Mutating an antibody Fv against diphthamide biosynthesis protein 3

The target was diphthamide biosynthesis protein 3 from Neurospora crassa: MSDEEYSIYDEVEIEDMTYDPALQTYSYPCPCGDKFEIALADLQDGQDIAVCPSCSLMVRVIFEVDNLPKAPDAAASIAVSA

The starting Fv, numbered sequentially along each chain, was: VH: QVQLQESGPGLVKPSETLSLTCTVSGFSINDGFWHWVRQAPGKGLEWLGVIFLEIYVNYNTPFTSRLTISVDTSKNQFSLKLSSVTAADTAVYYCARSEETWFDHWGQGTLVTVSS VL: EIVLTQSPDFQSVTPKEKVTITCRASQSVSKWLHWYQQKPDQSPKLLIKHATESVSGIPSRFSGSGSGTDFTLTINSLEAEDAATYYCQQNYSSPRTFGQGTKLEIK

Here is the predicted structure of the unmutated complex.
Amino acid sequence: MSDEEYSIYDEVEIEDMTYDPALQTYSYPCPCGDKFEIALADLQDGQDIAVCPSCSLMVRVIFEVDNLPKAPDAAASIAVSA
Amino acid sequence: QVQLQESGPGLVKPSETLSLTCTVSGFSINDGFWHWVRQAPGKGLEWLGVIFLEIYVNYNTPFTSRLTISVDTSKNQFSLKLSSVTAADTAVYYCARSEETWFDHWGQGTLVTVSS
Amino acid sequence: EIVLTQSPDFQSVTPKEKVTITCRASQSVSKWLHWYQQKPDQSPKLLIKHATESVSGIPSRFSGSGSGTDFTLTINSLEAEDAATYYCQQNYSSPRTFGQGTKLEIK
Repeated sequence: MSDEEYSIYDEVEIEDMTYDPALQTYSYPCPCGDKFEIALADLQDGQDIAVCPSCSLMVRVIFEVDNLPKAPDAAASIAVSA
Repeated sequence: QVQLQESGPGLVKPSETLSLTCTVSGFSINDGFWHWVRQAPGKGLEWLGVIFLEIYVNYNTPFTSRLTISVDTSKNQFSLKLSSVTAADTAVYYCARSEETWFDHWGQGTLVTVSS
Repeated sequence: EIVLTQSPDFQSVTPKEKVTITCRASQSVSKWLHWYQQKPDQSPKLLIKHATESVSGIPSRFSGSGSGTDFTLTINSLEAEDAATYYCQQNYSSPRTFGQGTKLEIK
């Protein structure tokens, strides 16, 4: 495995991100003018890559899973995607 | 070391198109976000827009109908075209680079005067 | 659009004095505010990034503070070479915007 799993543009601390409780999404400003985004549920599922939907750059989110807000039921999320 | 240099006509007639080119050296044009910023005489700085790679552009709202930013990767350059200019478009035009949320490199600026 | 309002617009200052310049955002920009110095006939130069972070090659007399909507640039012992116009800039939300500028002149 290489030192980089993806073409990671930067690493960001989750405390520097903005959390939207209604969307349950963390965001961080992208140099392109849009925002990197990652859902709380994805962080709880072990994902740590936030992606800018406009320019597709990626940042790695530095966080401790035990410090995350409690997510809605993961089983309900799975049912929706089925 | 990174250098950015603006070039183009210094005088443009009203209603015509202002066209500038920024030549980039020391970095590939594919490494960073490339901006145009202008400054009317005696006034402050105004962000015009950004281009990333050849695909993503984002323009400041008042300019969306008049502004085109493009890249020529083979020449390591990016360009600005501003159509239908008026005297209000007289300014020093800067090209700039960002990697993160601030502008880390600037061109020296070129004055463009819009006059009949 | 986020409007950045600087204060004062102009200030005449004496060398070795402490100078403060403020920037107020119309809505929160968190820490995503940067300060630039522009000397006459020159392009802007970055002084402070992320509201408070120093920049390599910038004298330690320059410092920044604040977060959210209220930010301050401080020059702790003004030197004659610091006569310039200073701008704050936010990149929290598109479009990127600058304050109107603060011009410092030496008495």

All structures and binding outcomes here were computed, and none was measured.

1. The first candidate was heavy F33->V/Y56->K with light R96->W. Heavy F33 had packed against target P31, C32 and L57, heavy Y56 against target C55, and light R96 had hydrogen-bonded to the target P31 backbone. The predicted verdict was roughly unchanged binding, so the start remained the baseline. In a shifted pose, heavy V33 met target Y9 and P31, heavy K56 kept target C55, and light W96 found no steady partner. New packing by heavy V50, F52 and L53 may have offset the losses.

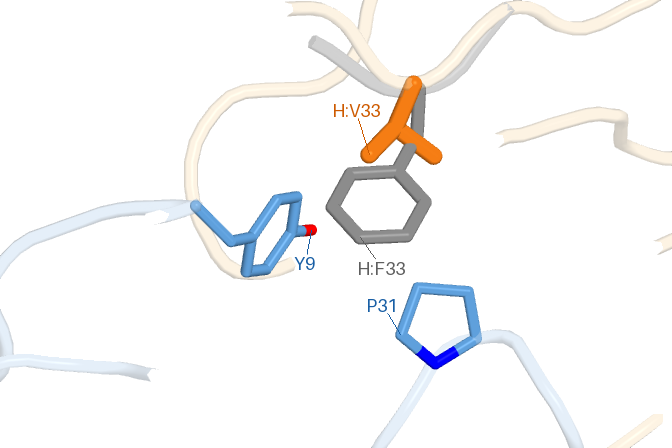
Heavy F33->V near target Y9 and P31, with the old binder laid onto the new pose, the old side chain gray, the new one orange and target residues blue. Dashes in these pictures mark polar contacts in a single prediction; the text goes by what most predictions agree on, which may be fewer bonds.

2. Heavy Y56->F/E100->V came with light K31->Y/W32->L. Heavy Y56 had touched target C55, and heavy E100 had sat near the like-charged target D10. Light K31 had salt-bridged target D16, while light W32 covered target Y28 and P29. Basically, the set pushed predicted binding downward and was dropped. No reliable pose emerged to explain why.

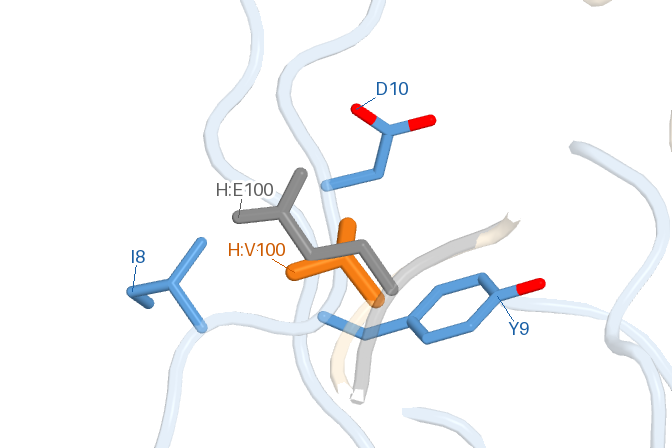
Heavy E100->V near target I8, Y9 and D10, with the old binder laid onto the new pose.

3. Heavy E100->F/T101->W replaced the acid near target D10 and a threonine resting on target P29. In silico, the pair left affinity about the same and was not kept. Heavy W101 lay against target Y28, P29 and P31 and hydrogen-bonded to the P29 backbone, but heavy F100 only grazed the target. Heavy F52 lost target C55, perhaps cancelling any gain.

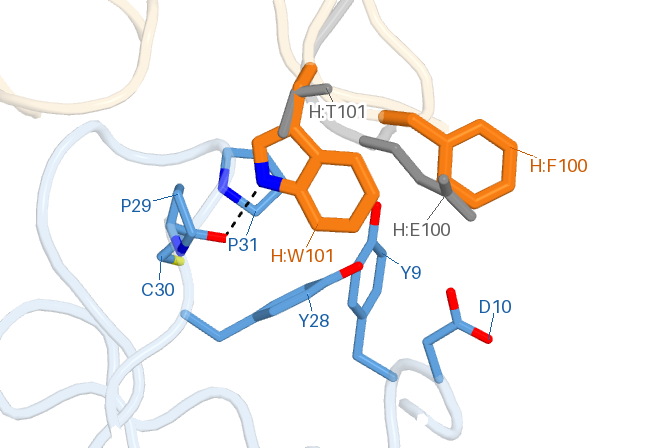
Heavy E100->F/T101->W with target Y9, D10 and Y28 through P31.

4. Heavy F33->P/E100->D with light R96->W changed the ring on target P31, C32 and L57, the acid near target D10, and the donor to the target P31 backbone. Scoring suggested poorer binding, and the baseline stood. The pose was too uncertain to read, although aspartate kept the negative charge and proline could have distorted its loop.

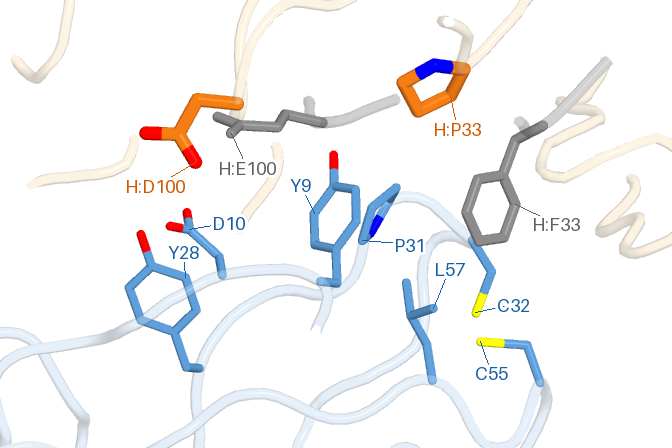
Heavy F33->P/E100->D with target Y9, D10, P31, C32 and L57.

5. Heavy F52->H/Y56->H swapped the rings on target C55, of which heavy F52 had also reached target L57. Under these mutations, predicted affinity held roughly steady, and the baseline stayed. Histidine might have stood in as a flat ring, but there was no trustworthy pose to check.

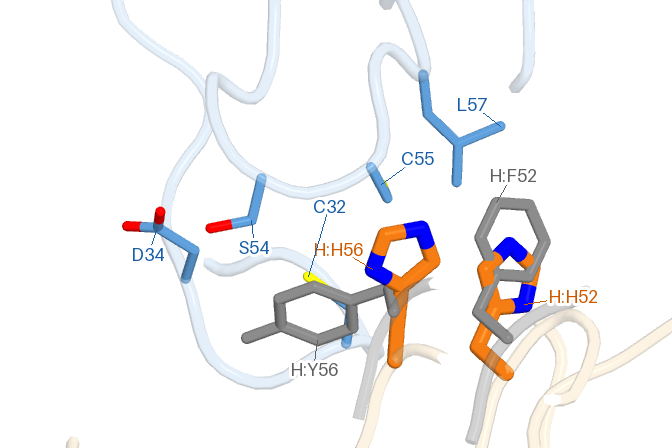
Heavy F52->H/Y56->H with target C32, S54, C55 and L57.

6. Heavy T101->W was combined with light W32->F/S93->D. Heavy T101 had rested on target P29, light W32 on target Y28 and P29, and light S93 had just brushed target K35. The computed verdict was improved binding, making this the baseline. Light D93 formed a salt bridge with target K35, and light F32 preserved the old packing. Heavy W101 spanned target Y28 through P31 and bonded to the P29 backbone, while heavy E100 no longer crowded target D10. The new charge pair plausibly helped, but no mutation was tested alone.

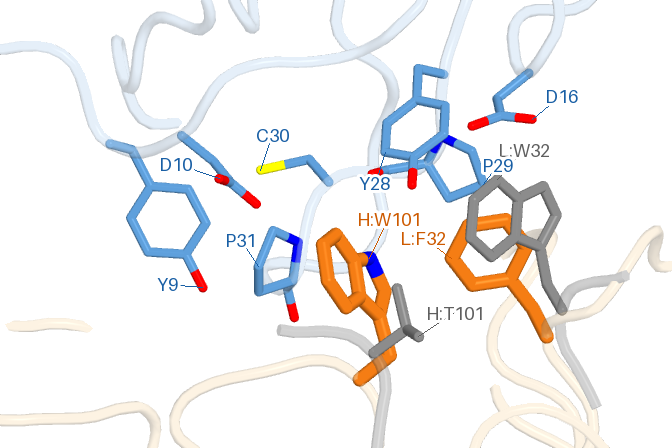
Heavy T101->W and light W32->F with target Y28, P29, C30 and P31.

7. Next came heavy F33->L/F52->Y with light K31->I. Heavy F33 had covered target P31, C32 and L57, heavy F52 had touched target C55, and light K31 had only skimmed target D16 and Y28. Basically, predicted binding fell steeply, and the candidate was discarded. Without a dependable pose, the contacts offered no explanation.

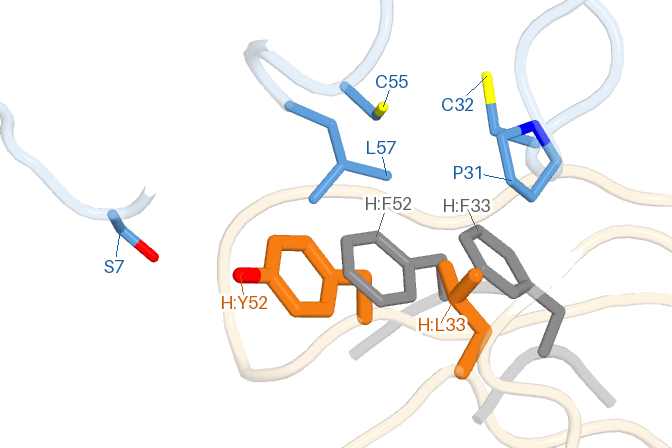
Heavy F33->L/F52->Y with target P31, C32, C55 and L57.

8. Heavy E99->M accompanied light Q27->L/Y92->Q. Heavy E99 had made a backbone hydrogen bond to target Y9, and light Q27 had no regular partner. Light Y92 had hydrogen-bonded to target T18, leaned on P29 and made a backbone bond to K35. In silico, the set lowered affinity and was dropped. The backbone bonds survived, as such bonds often do when side chains change, but light Q92 lost target T18 and P29, a likely cost.

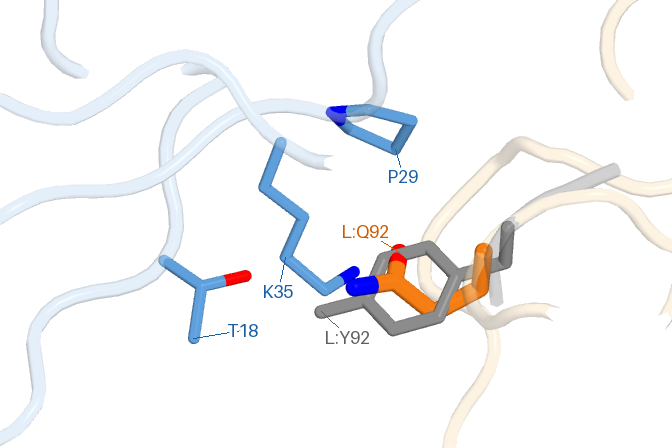
Light Y92->Q with target T18, P29 and K35.

9. Light Q27->L/Y92->V again changed the noncontacting glutamine and the tyrosine on target T18, P29 and K35. Scoring suggested poorer binding, so the baseline held. Light V92 kept the packing on target P29 and the backbone bond to K35. That pointed to the missing bond to target T18, or the missing ring, though light L27 could not be excluded.

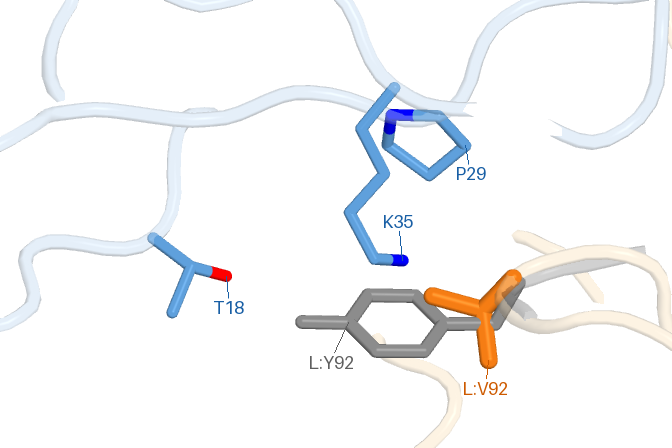
Light Y92->V with target T18, P29 and K35.

10. Heavy E100->S/W101->T with light Y92->G shortened an acid grazing target Y9 and P31, the tryptophan across target Y28 through P31, and the tyrosine on target T18, P29 and K35. Under this set, modelled affinity went down, and nothing was kept. Heavy S100 and T101 made only glancing contact, light G92 retained just its backbone bond, and light D93 lost its salt bridge to target K35. The light-chain losses may have mattered most.

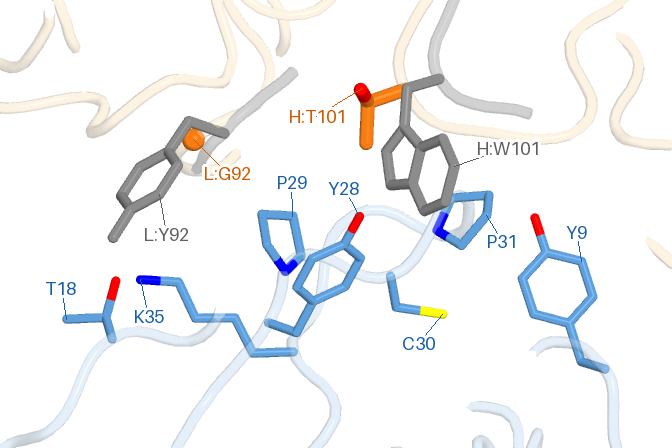
Heavy W101->T and light Y92->G with target T18, Y28, P29, P31 and K35.

11. Heavy E100->F with light R96->F replaced the acid skimming target Y9 and P31 and the arginine bonded to the target P31 backbone. The predicted verdict was greatly improved binding, and this became the baseline. Heavy F100 packed against target Y9, light F96 against target G33, and heavy N58 gained a bond to the target C32 backbone. Rings probably cost less to bury here than charges, and glycine leaves room for one to approach. Heavy F100 had brought no evident gain in candidate 3, but the different background left the credit unresolved.

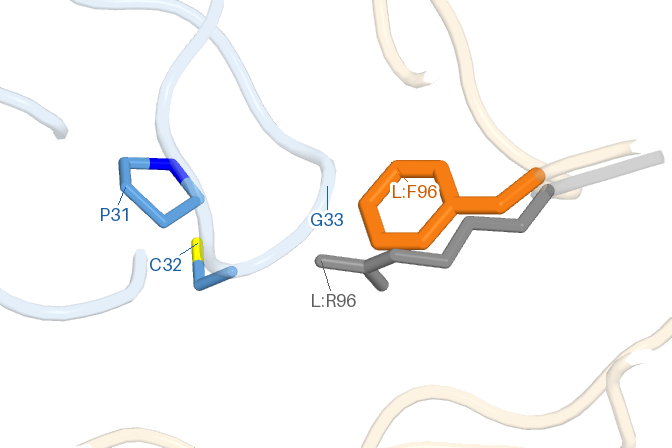
Light R96->F with target P31, C32 and G33.

12. In heavy N30->S/F52->H/F100->K/F103->I, only heavy F52 (on target C55 and L57) and F100 (on target Y9) had been steady contacts. Basically, the set moved predicted binding almost nowhere and was not kept. Heavy H52 lost target L57. Heavy K100 still packed against target Y9, bonded to its backbone and salt-bridged D10, so lysine seemed a workable alternative to the ring in this setting.

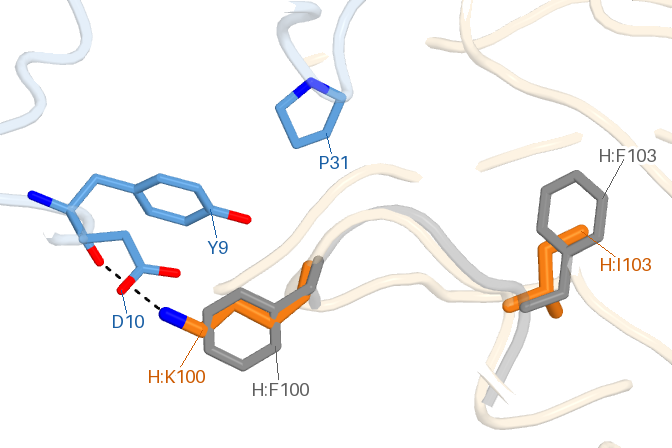
Heavy F100->K/F103->I with target Y9, D10 and P31.

13. Heavy F52->H/Y56->H returned, now with heavy F52 starting on target C55 and L57 and heavy Y56 on target C32 and S54. In silico, affinity was essentially unaltered, and the baseline stayed. Heavy H52 held only target L57, while heavy H56 covered target C32, S54 and C55. The histidines apparently shared out the same surface.

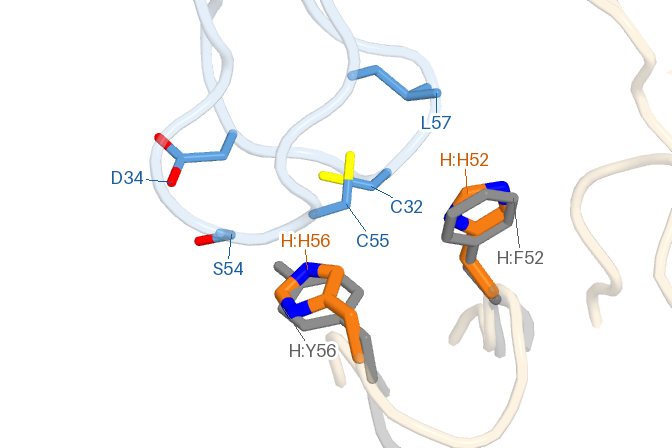
Heavy F52->H/Y56->H with target C32, D34, S54, C55 and L57.

14. Heavy L53->E/F100->K/W102->Y came with light F96->Y. Heavy F100 had touched target Y9 and light F96 target G33, while the others lacked stable contacts. Scoring suggested poorer binding, and the set was dropped. Light Y96 kept its packing and bonded to the backbone of target C30, P31 and G33. Heavy K100 salt-bridged target D10, but light K31 lost its bridge to target D16. That loss, or the cost of burying polar groups, may have outweighed the new bonds.

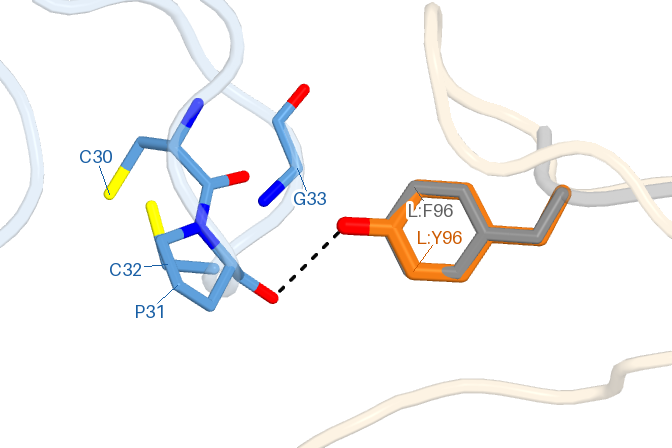
Light F96->Y with target C30, P31, C32 and G33.

15. Heavy D31->S/F52->H/Y56->H/F103->I changed the rings on target C55 and L57 and on target C32 and S54, plus two residues without steady contacts. Under these mutations, predicted affinity went up slightly, giving a new baseline. Heavy H52 touched target C55, and heavy H56 target C32 and S54. Since the histidines alone had been neutral, heavy S31 or I103 probably helped indirectly, though their lack of target contacts left the mechanism unexplained.

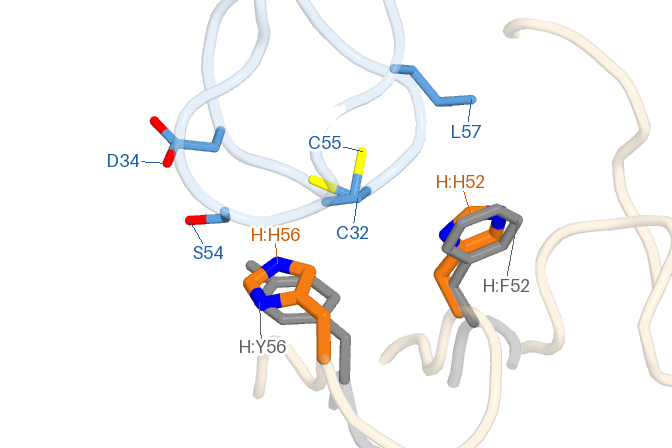
Heavy F52->H/Y56->H beside target C32, S54, C55 and L57.

16. Heavy H56->Y/W101->T was paired with light Y92->L. Heavy H56 had touched target C32 and S54, heavy W101 target Y9, D10, Y28, P29 and P31, and light Y92 target T18, P29 and K35. The computed verdict was about unchanged binding, so the baseline remained. Heavy Y56 met target S54 and C55, heavy T101 grazed target P29, and light L92 lost only target T18. New packing of heavy F100 on target D10 and light K31 on target D16 may have compensated.

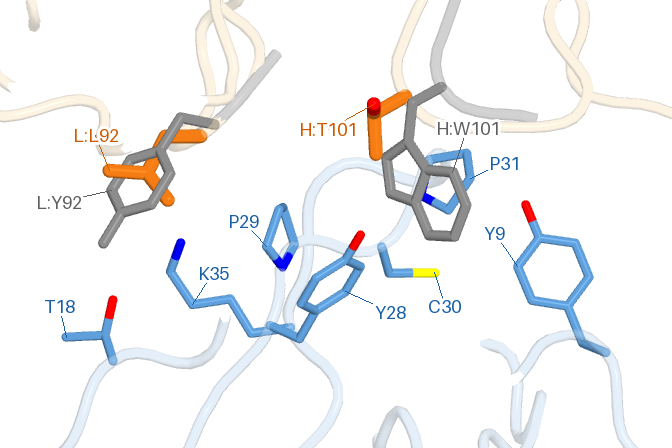
Heavy W101->T and light Y92->L with target Y9, T18, Y28, P29 and K35.

17. Heavy F100->V/W101->M came with light K31->W/Y92->Q. Heavy F100 had rested on target Y9, and heavy W101 on the broad patch around target P29. Light K31 had salt-bridged target D16, and light Y92 had engaged target T18, P29 and K35. Basically, the set pushed predicted binding far downward and was discarded. Heavy M101 packed against target P29 through P31 and light W31 against target E15 and D16, but the salt bridge was gone. Heavy V100 hardly reached the target, and light Q92 kept only its backbone bond. The losses probably added up.

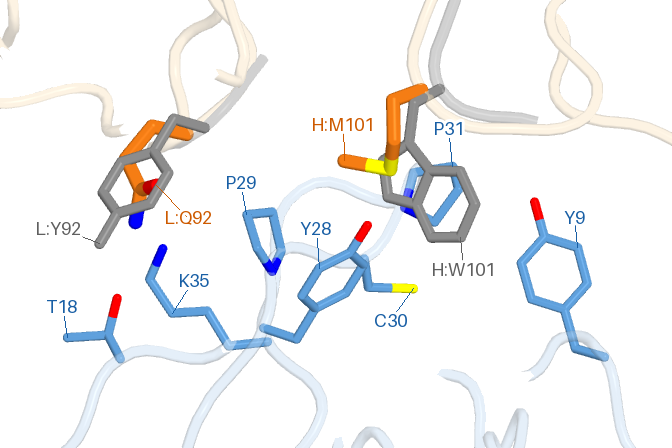
Heavy W101->M and light Y92->Q with target T18, P29, C30, P31 and K35.

18. Heavy H52->F/W101->T reverted the histidine on target C55 and the tryptophan on target Y9, D10, Y28, P29 and P31. In silico, the pair raised affinity slightly and became the baseline. Heavy F52 regained target L57. Heavy T101 only brushed the surface, yet heavy F100 gained packing on target D10 and light K31 on target D16, suggesting that a smaller residue let others settle closer.

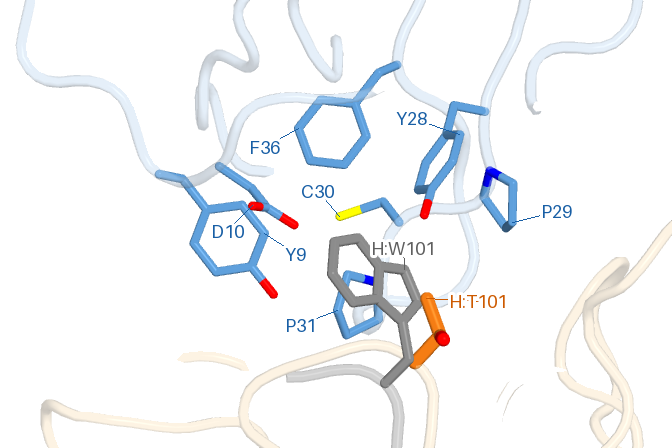
Heavy W101->T with target Y9, D10 and Y28 through P31.

Candidate 18 was the best overall, with a confidently modelled interface and far better predicted binding than the start. It carried heavy D31->S/Y56->H/E100->F/F103->I and light W32->F/S93->D/R96->F.

Its sequence was: VH: QVQLQESGPGLVKPSETLSLTCTVSGFSINSGFWHWVRQAPGKGLEWLGVIFLEIHVNYNTPFTSRLTISVDTSKNQFSLKLSSVTAADTAVYYCARSEFTWIDHWGQGTLVTVSS VL: EIVLTQSPDFQSVTPKEKVTITCRASQSVSKFLHWYQQKPDQSPKLLIKHATESVSGIPSRFSGSGSGTDFTLTINSLEAEDAATYYCQQNYDSPFTFGQGTKLEIK

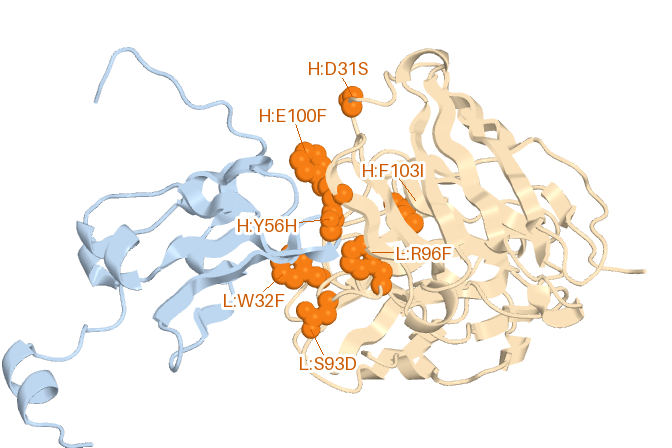
The whole final complex, with the target pale blue, the binder pale orange and side chains that differ from the start as orange spheres.

The predictions favored rings over the target's Y28 to G33 stretch and its S54, C55 and L57 patch. Phenylalanine served at heavy 33 and 52 and light 32 and 96, with histidine or tyrosine at heavy 56. The largest predicted gain came from installing light F96 together with heavy F100, which faced target Y9 and D10. Heavy 101 did not need tryptophan, despite its extensive contacts.

Around that core, the predictions favored complementary charges, with light K31 against target D16 and light D93 against target K35. They also favored tyrosine at light 92, reaching target T18, although leucine was tolerated in one combination. Heavy 99 held target Y9 through a backbone bond.

The choices to avoid, all inferred from combined mutations, were an acid at heavy 100, loss of the lysine at light 31, proline or leucine at heavy 33, and glutamine, valine or glycine at light 92.